Client: My starting design is a nanobody against a GCN5-related N-acetyl-transferase family protein from Sphingobium. How does it sit?

Target sequence: MDELQNVRDNEGEGRYELEGEGGTAIATYDRRDGALVFTHTQVPKALEGQGIASRLIAGALADVREKGLKVVPLCGFVAGYLDRHPEDQDLLALDAPG

Starting nanobody: EVQLVESGGGLVQAGESLRLSCAASGSLANVHEVGWYRQPPGKQREGVAAIFRYDFPFYAESVKGRFAISKANAKNTVYLQMNSLRPEDTAVYYCKVWDYRGVYWGQGTQVTVSS

Predicted complex (target, then binder):
Amino acid sequence: MDELQNVRDNEGEGRYELEGEGGTAIATYDRRDGALVFTHTQVPKALEGQGIASRLIAGALADVREKGLKVVPLCGFVAGYLDRHPEDQDLLALDAPG
Amino acid sequence: EVQLVESGGGLVQAGESLRLSCAASGSLANVHEVGWYRQPPGKQREGVAAIFRYDFPFYAESVKGRFAISKANAKNTVYLQMNSLRPEDTAVYYCKVWDYRGVYWGQGTQVTVSS
């Protein structure tokens, strides 16, 4: 089962979504000049303890990479995920246009 | 408006260390980002190290393990410890703060690493 393919980009609401039993985990973002600014991650109580936030963020970052975008981690879940996953840190928007 | 003043740059030999400081005129406690960027000769400005809102430090791949960013909120100051310097680290180093009012840059401090 490929859980990364179940993470979808809801562009109309500005968020990535991952559906599970008992709810949908979301990671909300704003767009900024070739980057997505992640501001909030919400996991329904029914899905807590199942690693769903990590799967949501992994799928979101895979989609960001596919789209050629960068990430600004203003959300604790995304920042924590990137801290634990150095292989994804190339996505950080450290190359600010000047 | 946040004013940023960098210091600590200079001329050093390869393998030596420098510590950069950036004094901010306002609080760094709840900013979106505070960090260090650099512009090498003839190249675009690039990110070096940053601390985002939840105090996670992140580094460019080229400086991981050699550079360390830290923030002293009581002093409104951000630091960049640069160890094992290489000639390719030669650049003007800029302090950046991004908060709810916008993005602010310092005027830069030159770091030159000779072989």

Consultant: Numbering each chain sequentially, CDR2 supplies much of the interface. Its Phe52, Arg53 and Tyr54 cover the target's Val72 to Gly76, Phe56 rests on the helix around Ala79, and Phe58 lies near Leu92. The nanobody's His32 and Trp98 meet target Leu74, while its Tyr37 touches Leu94 and its Lys64 hydrogen-bonds to Gln89. All structures and outcomes here are computed, with no experimental test behind them.

Client: What does F58I do to the nanobody?

Consultant: It ranks about level with the start, which stays the parent sequence. Phe58 touches target Leu82, Gln89 and Leu92, whereas isoleucine meets Leu92 and Leu94. A ring seems dispensable here.

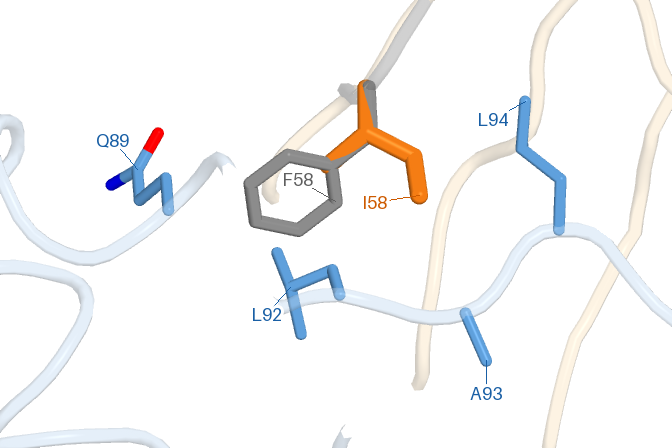
F58I near target Gln89, Leu92 and Leu94, with the old binder laid onto the new pose, the old side chain gray, the new orange and target residues blue. The close-ups each come from a single predicted structure, whose polar contacts are dashed; the text counts only contacts that most of the models share.

Client: And F56L/Y59H/Y100H?

Consultant: This variant ranks better and becomes the parent sequence. Position 56 trades target Ala79 and Gly80 for Leu82 and Leu92, nonpolar partners that suit leucine, and keeps Asp83. The nanobody's Phe52 also gains Leu92, and its Tyr54 gains Ala79. Position 59 only grazes the target and position 100 has no lasting contact, before or after. No single change can be credited.

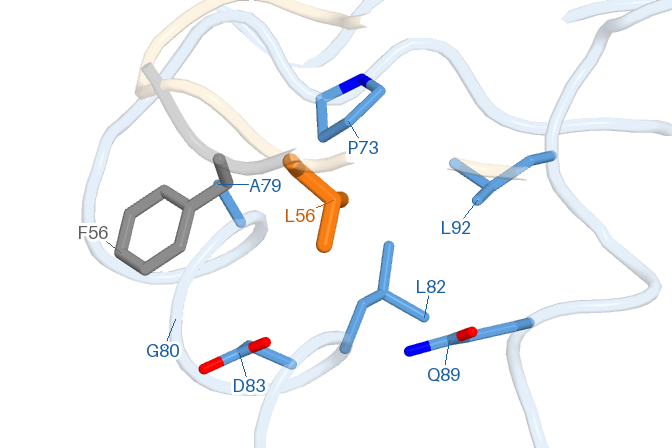
F56L beside target Ala79, Gly80, Leu82, Asp83 and Leu92.

Client: What about H59Q?

Consultant: Computed binding goes down, so His59 stays. Histidine brushes target Leu94 and glutamine makes no steady contact, but so faint a touch hardly explains the drop.

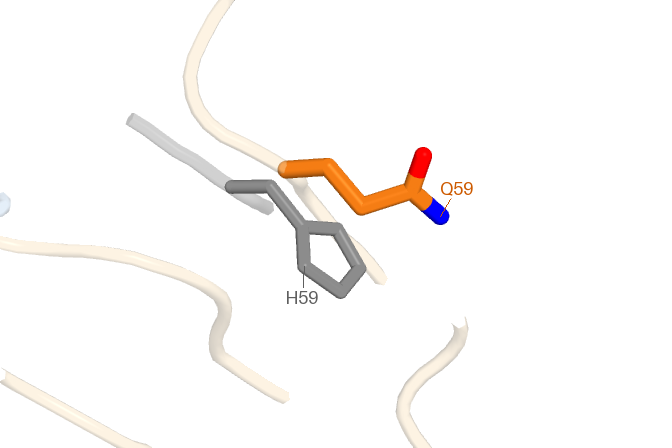
H59Q, with no target residue close enough to be drawn.

Client: How does L56F/F58W/H59Y compare?

Consultant: It scores below the parent sequence and is dropped. Phe56 adds target Gln89, and Trp58 keeps the same partners as phenylalanine. Tyr59 slips off Leu94, and the nanobody's Tyr54 loses Ala79. Larger rings side by side may crowd the loop, though the cause is not isolated.

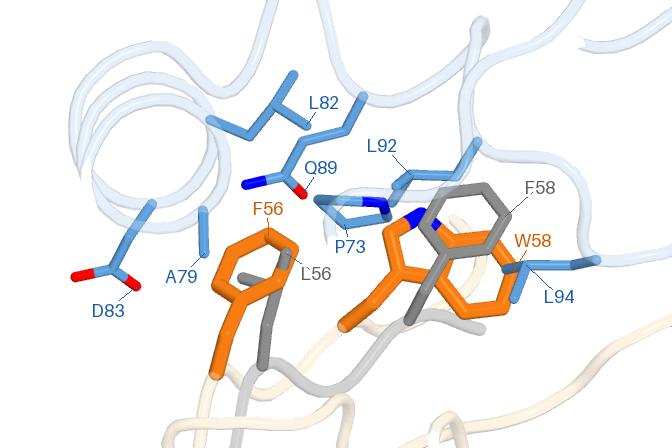
L56F/F58W near target Leu82, Asp83, Gln89, Leu92 and Leu94.

Client: What happens with F52H?

Consultant: It ranks far worse, and Phe52 is kept. Phenylalanine sits against target Pro73 and Leu92, while the histidine variant has no reliable predicted pose. A polar ring is probably a poor match for those hydrophobic neighbours.

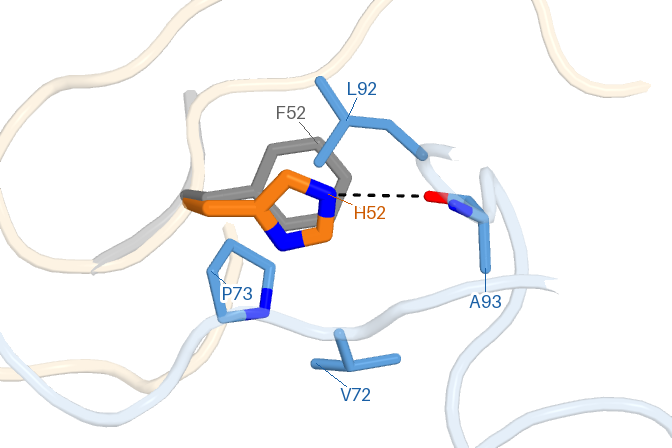
F52H beside target Val72, Pro73, Leu92 and Ala93.

Client: And F58K?

Consultant: This is expected to be a stronger binder, and it is carried forward. Like phenylalanine, lysine lies along target Leu92 and Leu94, but it turns the contact with Gln89 into a hydrogen bond to that residue's backbone. Its carbon chain plausibly preserves the packing while its amine adds a bond that neither phenylalanine nor isoleucine can offer.

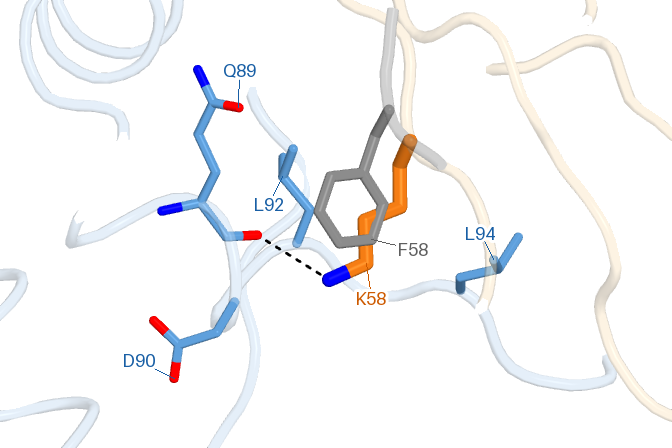
F58K with target Gln89, Asp90, Leu92 and Leu94.

Client: What does E33M do in CDR1?

Consultant: Computed binding goes up, making this the parent sequence. Glutamate scarcely reaches target Leu94, whereas methionine settles against Ala96. The nanobody's Phe52 gains Ala93, though its Tyr37 loses Asp95. A flexible, uncharged side chain likely suits this largely nonpolar loop, and removing a negative charge near target Asp95 may help.

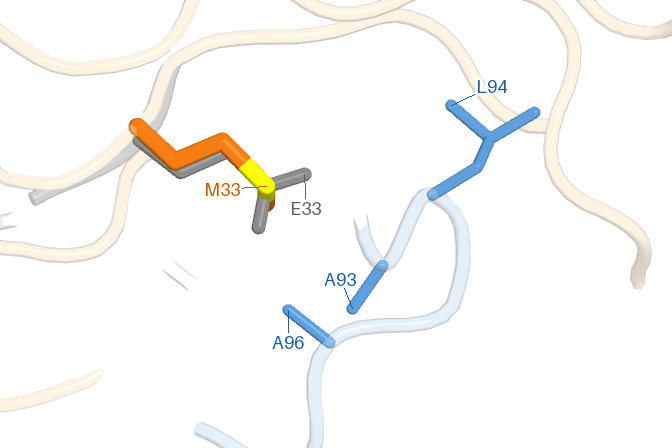
E33M near target Ala93, Leu94 and Ala96.

Client: How does F52L/L56F/V103T fare?

Consultant: It scores above the parent sequence and replaces it. Leu52 keeps target Val72 and Leu92 but gives up Pro73 and Ala93. The restored Phe56 adds Pro73, Gln89 and Leu92 to Ala79, Leu82 and Asp83, and the nanobody's Met33 now lies along Ala93 to Asp95. Thr103 loses valine's contact with target Gly98, and hydrogen bonds from the nanobody's Gly47 and Lys96 disappear. A smaller residue at 52 may make room for the ring at 56, but the changes' separate effects are unknown.

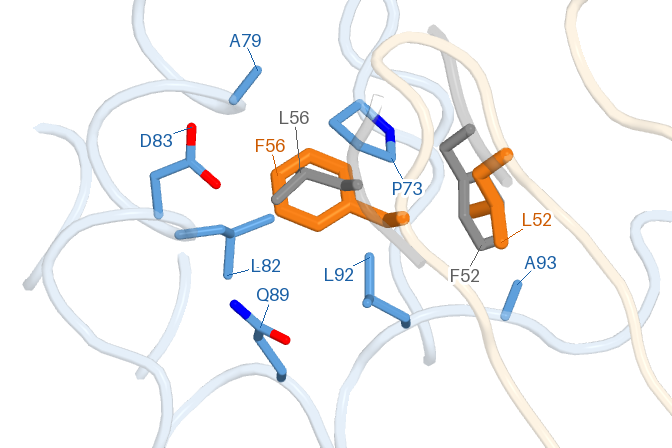
F52L/L56F among target Pro73, Ala79, Leu82, Asp83, Gln89 and Leu92.

Client: What about M33R/A50S/H59I?

Consultant: That variant ranks far worse and is set aside. No dependable pose emerges, so its contacts are unknown. In the parent sequence, Met33 rests on target Ala93 to Asp95, while Ala50 and His59 skim Leu94. Added charge and polarity beside that leucine could be costly, but any of the changes might be responsible.

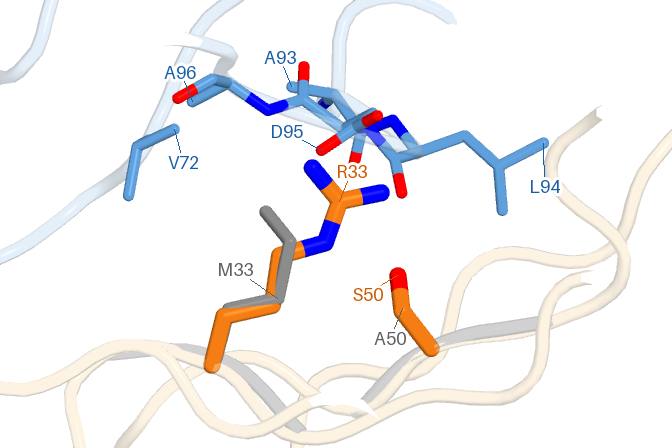
M33R/A50S laid onto the earlier design's pose, near target Ala93, Leu94, Asp95 and Ala96.

Client: And H59Y alone?

Consultant: Computed binding is essentially unchanged, so His59 remains. Both rings only brush target Leu94, which fits a peripheral position that accepts either.

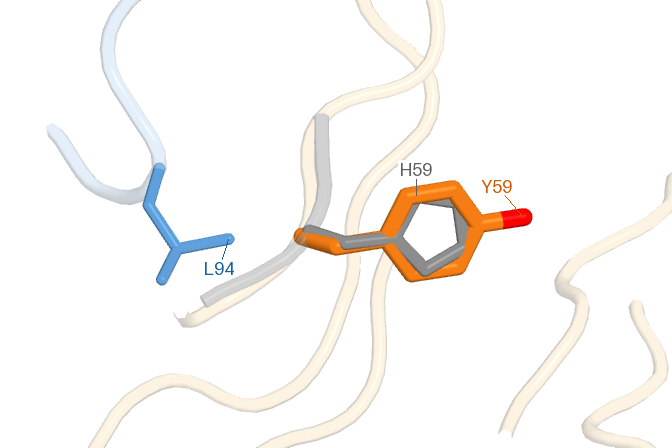
H59Y beside target Leu94.

Client: How does M33V/F56Q/W98I do?

Consultant: It scores far below the parent sequence and is discarded. It yields no trustworthy pose. The changes replace Met33 on the target's loop, Phe56 against its helix, and Trp98 on its Val37, Val72 and Ala96. Losing so much nonpolar surface at once is a likely cause, though the blame cannot be divided.

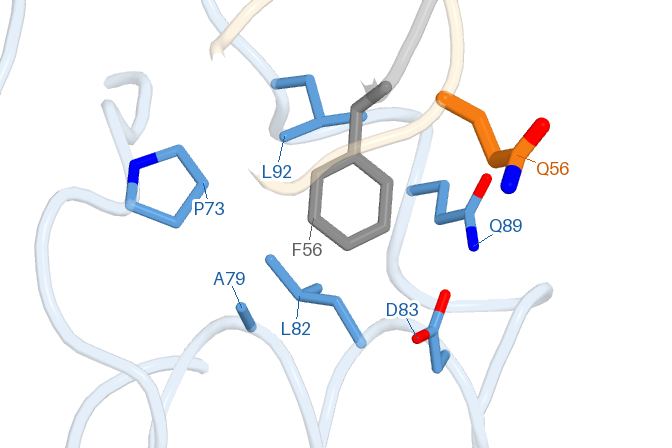
F56Q laid onto the earlier design's pose, near target Pro73, Ala79, Leu82 and Leu92.

Client: What does Y54M do?

Consultant: It is expected to be a much weaker binder, so Tyr54 stays. Tyrosine spans target Pro73 to Gly76 plus Ala79, and hydrogen-bonds to the Gly76 backbone. Methionine loses that bond along with Pro73 and Leu74, and the nanobody's Leu52 comes off Leu92. New contacts from its Met33 and Trp98 apparently cannot compensate.

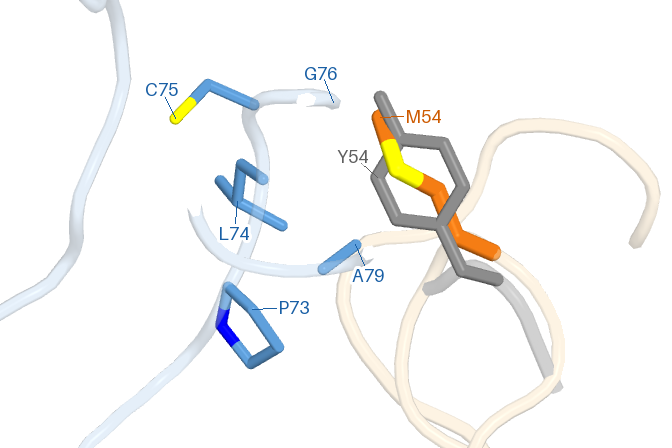
Y54M beside target Pro73, Leu74, Cys75, Gly76 and Ala79.

Client: And R53M/Y54L/F56V?

Consultant: This ranks far worse, leaving the parent sequence in place. Its pose is too uncertain to read. It replaces Arg53, which leans on target Leu74, and removes the rings at 54 and 56, so CDR2 plausibly loses much of its grip.

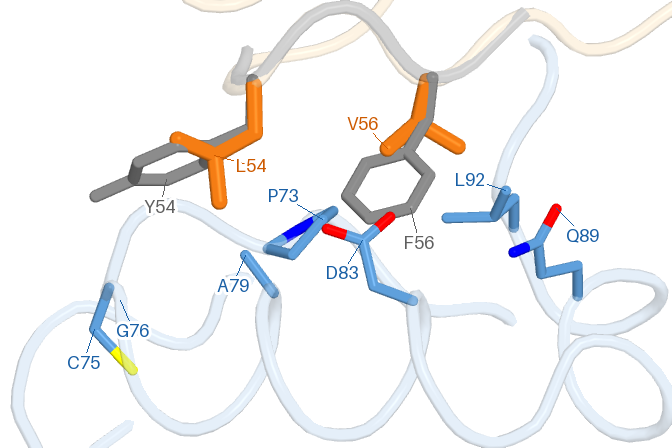
Y54L/F56V laid onto the earlier design's pose, near target Pro73, Gly76, Ala79, Asp83 and Leu92.

Client: What about F56V by itself?

Consultant: Computed binding falls sharply, and Phe56 is retained. Valine reaches only target Leu92, abandoning Pro73, Ala79, Leu82, Asp83 and Gln89. Neighbouring contacts rearrange too, with the nanobody's Lys58 losing its hydrogen bond to the Leu92 backbone. Since leucine reaches the helix in an earlier parent sequence, valine is probably just too short.

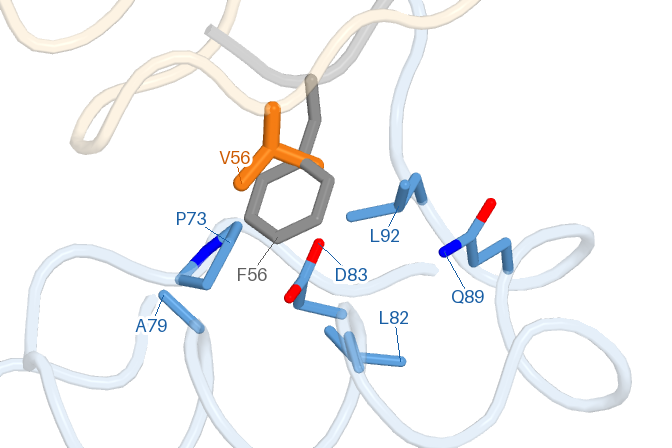
F56V among target Pro73, Ala79, Leu82, Asp83, Gln89 and Leu92.

Client: And Y54L by itself?

Consultant: It scores far below the parent sequence and is not kept. Leucine holds only target Ala79, with no bond to Gly76, and the nanobody's Phe56 loses Pro73. Taken with methionine, this suggests hydrophobicity alone is insufficient at 54. Tyrosine's flat ring and its hydrogen bond may both matter.

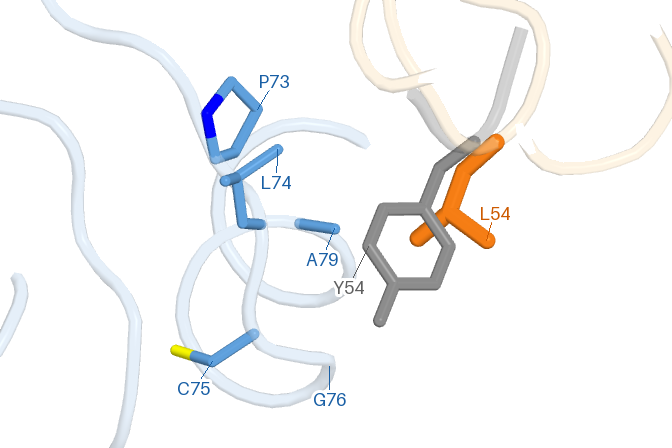
Y54L near target Pro73, Leu74, Cys75, Gly76 and Ala79.

Client: How does R53Y/F56G/P57V compare?

Consultant: It ranks far worse and is also dropped. No pose is predicted with confidence. Arg53 on target Leu74 and Pro57, just touching Leu92, are both replaced, and glycine leaves no side chain at 56. That loss could suffice, given the valine result, and swapping out proline may loosen the loop further.

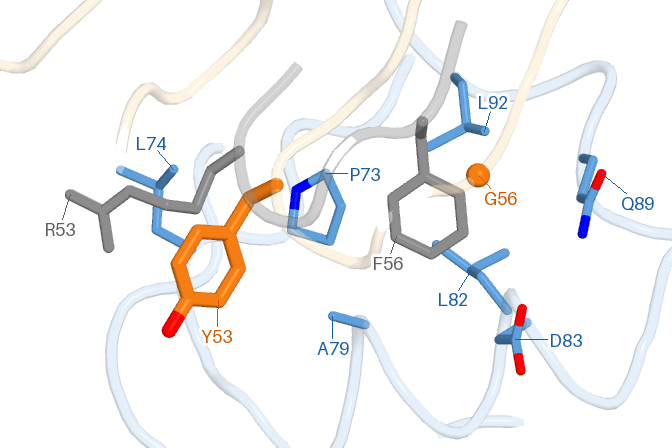
R53Y/F56G laid onto the earlier design's pose, near target Pro73, Leu74, Ala79, Leu82 and Leu92.

Client: Which design is best overall?

Consultant: The one reached with F52L/L56F/V103T. It ranks far better than the start and has a confidently predicted interface. Its net changes are E33M/F52L/F58K/Y59H/Y100H/V103T, with position 56 back at phenylalanine.

Final nanobody: EVQLVESGGGLVQAGESLRLSCAASGSLANVHMVGWYRQPPGKQREGVAAILRYDFPKHAESVKGRFAISKANAKNTVYLQMNSLRPEDTAVYYCKVWDHRGTYWGQGTQVTVSS

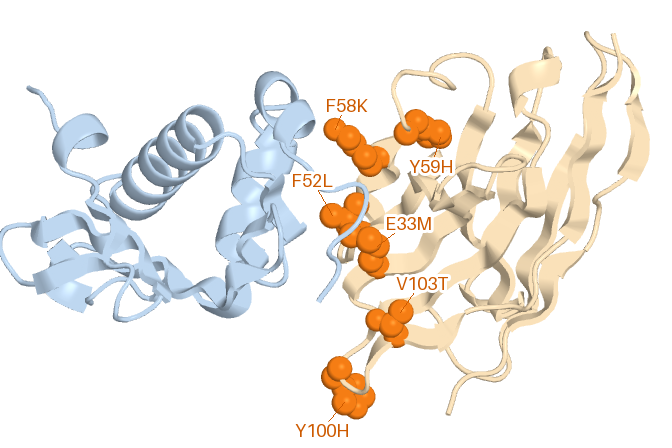
The whole final complex, with the target pale blue, the binder pale orange and side chains that differ from the start as orange spheres.

Client: So what does this target want from a binder?

Consultant: The predictions favor tyrosine at 54, covering target Pro73 to Gly76 and bonding to the backbone, and a large hydrophobic side chain at 56 that reaches the helix, phenylalanine when 52 is leucine. Position 52 suits a nonpolar residue against target Leu92, and 33 suits methionine along Ala93 to Asp95. At 58 they favor lysine, which in the final design packs on target Leu92 and Leu94 and bonds to the Asp90 and Leu92 backbones, despite the like charge of target Lys70 nearby.

Around this core, the nanobody's His32 and Arg53 meet Leu74, its Trp98 covers Val37, Val72 and Ala96, its Tyr37 bonds to the Leu94 backbone, and its Lys96 forms a salt bridge with Asp95. None of these is varied alone, so their importance is less certain. Position 59 accepts histidine or tyrosine. The predictions argue against glutamine there, histidine at 52, methionine or leucine at 54, and anything as short as valine at 56.